# Side-chain replacements in a minibinder against a gammaproteobacterial response regulator

The target was a response regulator from Gammaproteobacteria, possibly a single domain of the full protein. Its site was helical, with exposed leucines, an isoleucine and a tyrosine bordered by charged and polar side chains. The binder was a 66-residue protein with two helices. All structures and outcomes described here were computed, and none was measured in an assay.

Target sequence: MTNETISLNEDFKDLLLCVEGNDVKRKELINMAASKFELSTKQAEGFVARNIHKLQQVNLINASGQKGKRTYHLSRSLQQRISSNEPFKSKLKPESEDLDGDKELIDEEVKTQVSLEMILSELEAYSDLQKRFPRSRAVVQGLLKETKKESIQLYGRLNALKKVIHATTQRSIPKC

Starting binder: MKREREEELRRLKRMLRRAYGMIQEFSRAEDEVDDEDAQDELDEKFIMALKLLLRMERLMEEAEAQ

In the starting model, the binder's second helix lay along the target's L116, L120, L123, I152 and Y155, with further contacts from the first helix. Each step was applied to the best design so far and compared with it.

1. Under L54F, binding to the target was predicted to be worse. The binder's L54, on the second helix, had rested against the target's L116, E117 and L120. Phenylalanine kept these partners and also reached Q113, but the salt bridge from binder E57 to target K162 disappeared. The larger ring may have disturbed the fit nearby, and leucine was retained.

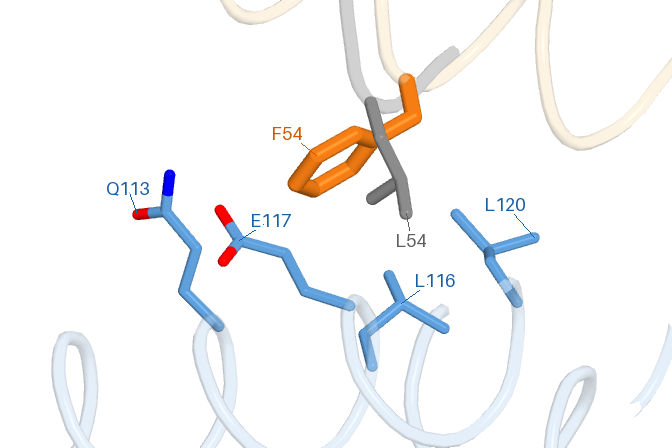
Binder replacement L54F beside target Q113, L116, E117 and L120, with the old side chain in gray, the new one in orange and target residues in blue. Each close-up shows one of several predicted models, with close polar atoms joined by dashes; only those that persist from model to model count as bonds in the text.

2. Under D40S/F46S/L53N, the modelled interface became far weaker, and the complex could no longer be placed reliably. On the second helix, D40 had paired with the target's R137, F46 had nestled among L123, K148 and I152, and L53 had leaned on Y155. Small polar residues would supply neither the charge nor the nonpolar surface, although the loss could not be assigned to any one replacement. All were discarded.

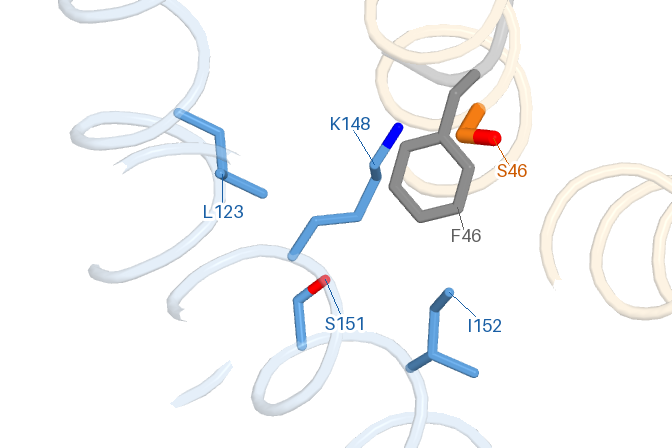
Binder replacement F46S with target L123, K148, S151 and I152.

3. With Q39M/F46L introduced, predicted affinity fell steeply, again without a trustworthy binding geometry. The binder's Q39 had only grazed the target's Q141, making the well-packed F46 the likelier source of the loss. If so, a hydrophobic leucine could not substitute for the broad aromatic ring. The pair was dropped.

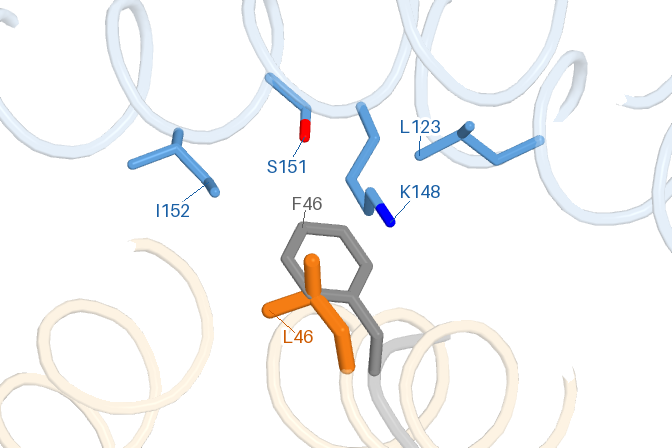
Binder replacement F46L with target L123, K148, S151 and I152.

4. E36G/I47P counted as a setback for predicted binding and was not kept. Glycine gave up the packing and salt bridge that binder E36 had made with target R137. Where I47 had covered the target's L123 and E124, proline merely brushed L120, and binder D43 lost its hydrogen bond to Q141. Proline also tends to distort a helix, but either replacement could have contributed.

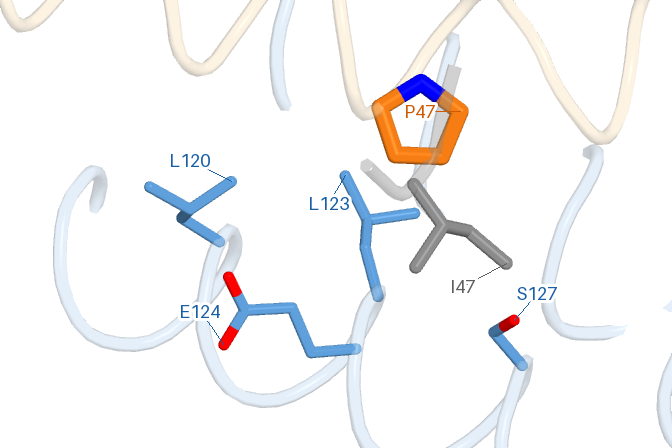
Binder replacement I47P with target L120, L123, E124 and S127.

5. E36R/L53E/R58Q impaired predicted binding and left the binder's placement uncertain. Arginine put a positive charge where binder E36 had attracted target R137, glutamate replaced the leucine lying against Y155, and glutamine removed the charge that had paired R58 with target E117. Each was a plausible liability, and the starting design remained the best so far.

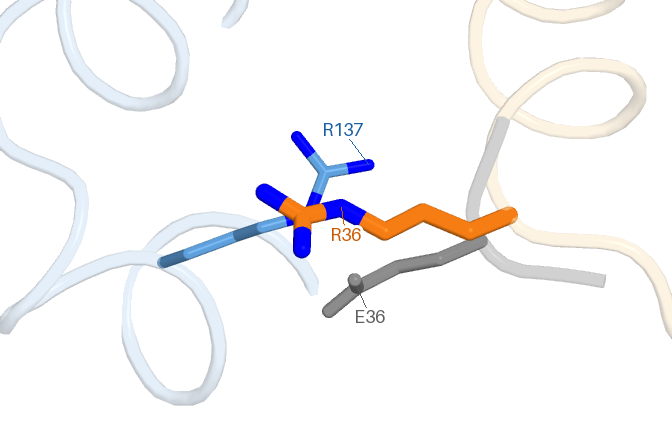
Binder replacement E36R with target R137.

6. Under E6R, binding was predicted to be better. Neither residue at this position, early in the first helix, made a lasting contact with the target, so the interface offered no explanation. The replacement was carried forward.

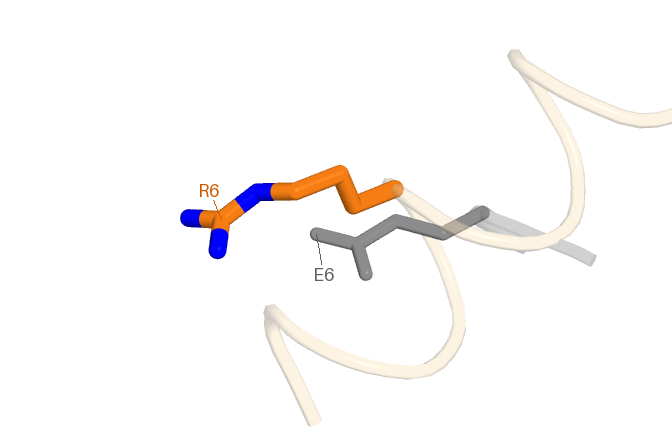
Binder replacement E6R, with no target residue close enough to be drawn.

7. Under M1L/E44D, the modelled interface became neither appreciably stronger nor weaker. The binder's first residue stayed clear of the target. On the second helix, aspartate preserved the salt bridge from E44 to target K131 and added a hydrogen bond to S127, suggesting that a shorter acid served equally well. Neither replacement was adopted.

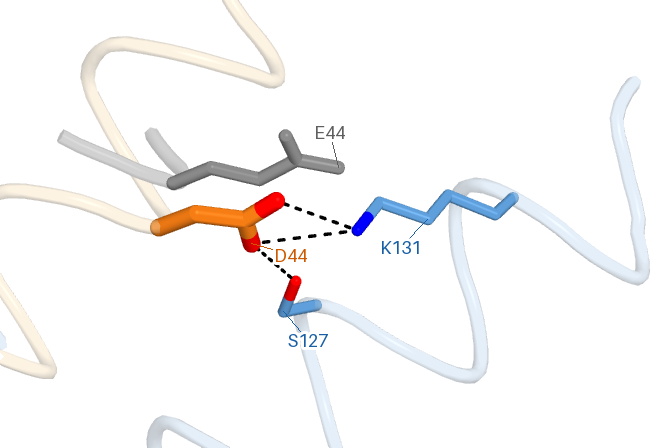
Binder replacement E44D with target S127 and K131.

8. With K51E introduced, predicted affinity held roughly steady. The binder's K51 had touched target L120 and formed a salt bridge with E124. Glutamate still touched L120 but brought a like charge near E124. Tolerance of this reversal implied that the salt bridge contributed little, though lysine stayed in place.

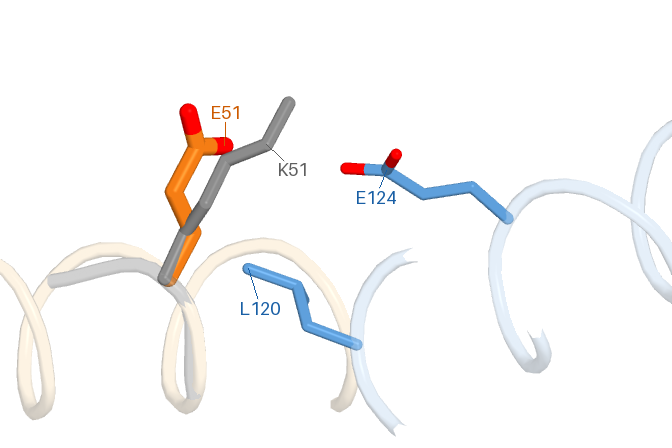
Binder replacement K51E with target L120 and E124.

9. Q24L/E64Q emerged as a winner for predicted binding and gave the new best design so far. On the first helix, Q24 had lacked a stable partner, whereas leucine settled against the target's I152. Position 64, near the binder's C-terminus, stayed off the interface. The added hydrophobic contact was the more evident explanation, but it was not tested alone.

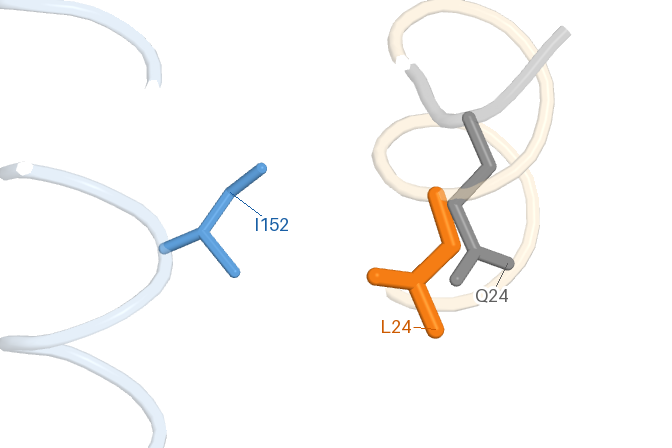
Binder replacement Q24L with target I152.

10. E61N did not noticeably move predicted binding. Late in the second helix, E61 had sat near the similarly charged E109 of the target. Asparagine removed that apparent repulsion and hydrogen-bonded to target K162, but this peripheral position seemed to matter little, and glutamate remained.

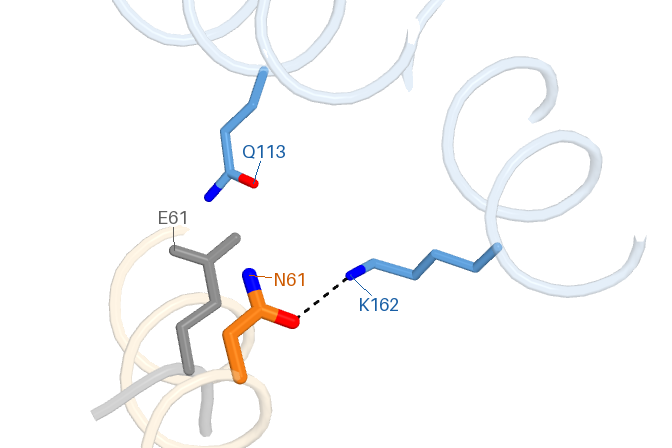
Binder replacement E61N with target Q113 and K162.

11. Under L9I/I23M/D37G, binding was predicted to improve, and all three were carried forward. Binder positions 9 and 37 had no persistent target contact before or after. I23 had pressed against target I152, while methionine only skimmed S151 and I152. The gains appeared elsewhere: binder Y20 hydrogen-bonded to the backbone of I152, D31 paired with K145, and D43 packed against K148. The binder may have settled differently, though no single replacement could be credited.

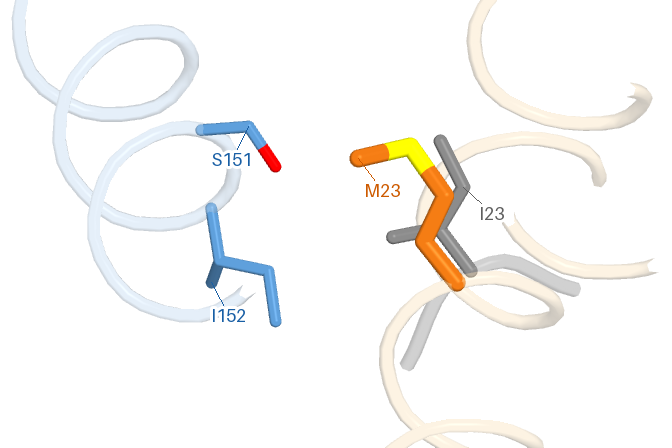
Binder replacement I23M with target S151 and I152.

12. Under R3P/Q39K/E44D, the modelled interface kept about the same strength. Binder position 3 lay away from the target, K39 loosened the contact that Q39 now made with target Q141, and D44 again engaged S127 and K131. Binder E36 gained a hydrogen bond to Q141 and D40 met K131, while E30 and D43 lost their packing against K145 and K148, respectively. These exchanges apparently balanced, and the set was not retained.

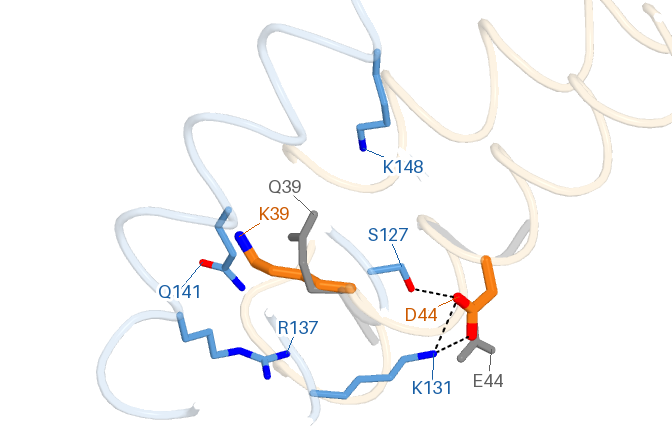
Binder replacements E44D and Q39K with target S127, K131, R137, Q141 and K148.

13. With D31E/Q39K/K51R introduced, predicted affinity was essentially unchanged. Lengthening D31 on the first helix broke its salt bridge to target K145, and K39 again made only slight contact with Q141. R51 kept the L120 contact and the E124 salt bridge, but no longer packed against E124. Binder E30 and D43 shed the same packing as in step 12. These contacts appeared dispensable, and the best design so far stood.

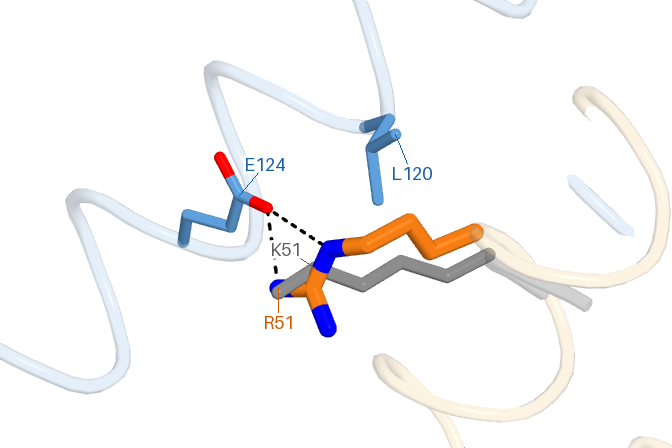
Binder replacement K51R with target L120 and E124.

14. Y20F proved neutral for predicted binding and was set aside. Removing the hydroxyl eliminated the hydrogen bond to the backbone of target I152, and binder Q39 lost its packing against Q141. The ring still lay against I152 and Y155, suggesting that it mattered more than the hydroxyl.

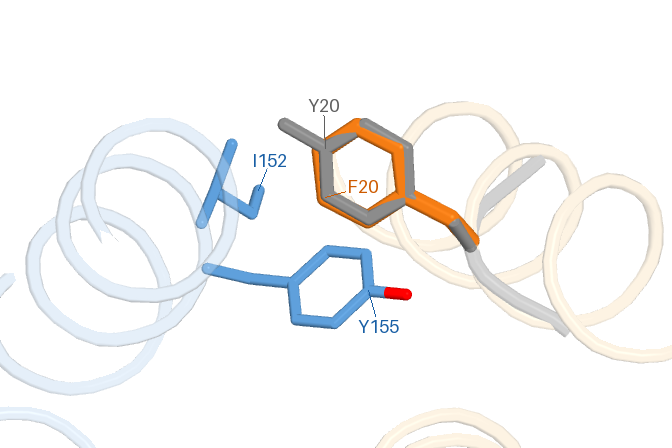
Binder replacement Y20F with target I152 and Y155, the old binder laid onto the new pose.

15. D31E/K51R made little difference to predicted binding and was not adopted. Target K145 again lost its salt bridge with binder position 31 and its packing with E30, while R51 maintained contact with L120 and E124. The neutral result of step 13 therefore seemed not to have depended on compensation by Q39K.

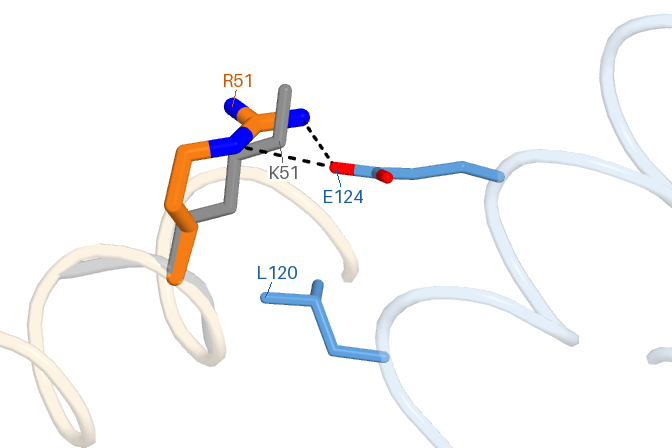
Binder replacement K51R with target L120 and E124, the old binder laid onto the new pose.

16. Under E44D alone, predicted binding was largely unaffected. Aspartate held target K131 and hydrogen-bonded to S127, while binder D40 gained packing against K131 and Q39 lost it against Q141. The extra hydrogen bond brought no evident benefit, and glutamate was kept.

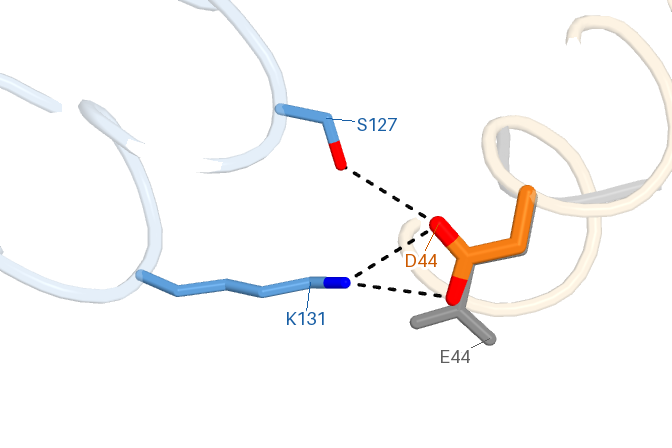
Binder replacement E44D with target S127 and K131.

The best design overall came from step 11 and carried E6R/L9I/I23M/Q24L/D37G/E64Q. It was predicted to bind far better than the starting design, with a confidently modelled interface.

Final binder: MKRERREEIRRLKRMLRRAYGMMLEFSRAEDEVDDEGAQDELDEKFIMALKLLLRMERLMEEAQAQ

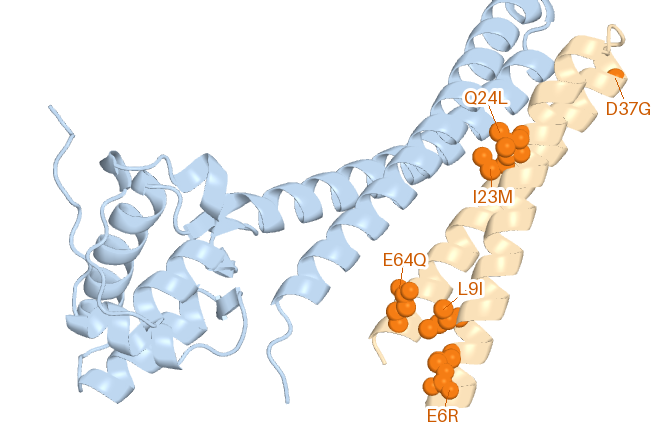
The whole final complex, with the target in pale blue, the binder in pale orange and side chains differing from the start as orange spheres.

The predictions favored a hydrophobic face on the binder's second helix, in which F46, I47, L50, L53 and L54 covered the target's L116, L120, L123, I152 and Y155. Leucine was preferred to phenylalanine at 54, and the grouped replacements pointed to an aromatic ring at 46 and nonpolar side chains at 47 and 53. On the first helix, a ring at 20 and probably leucine at 24 extended the cover around target I152.

Around this core, the models favored keeping binder E36 and D40 opposite target R137, and R58 opposite E117, although none was tested singly. Binder E30 and D43 paired with K148, and E57 with K162, but these were never varied. Either acid served at 44, and positions 31, 51 and 61 tolerated the loss or exchange of polar contacts. The predictions argued against smaller or polar residues in the core, added bulk at 54, proline within the binding helix, and a positive charge facing the target's R137.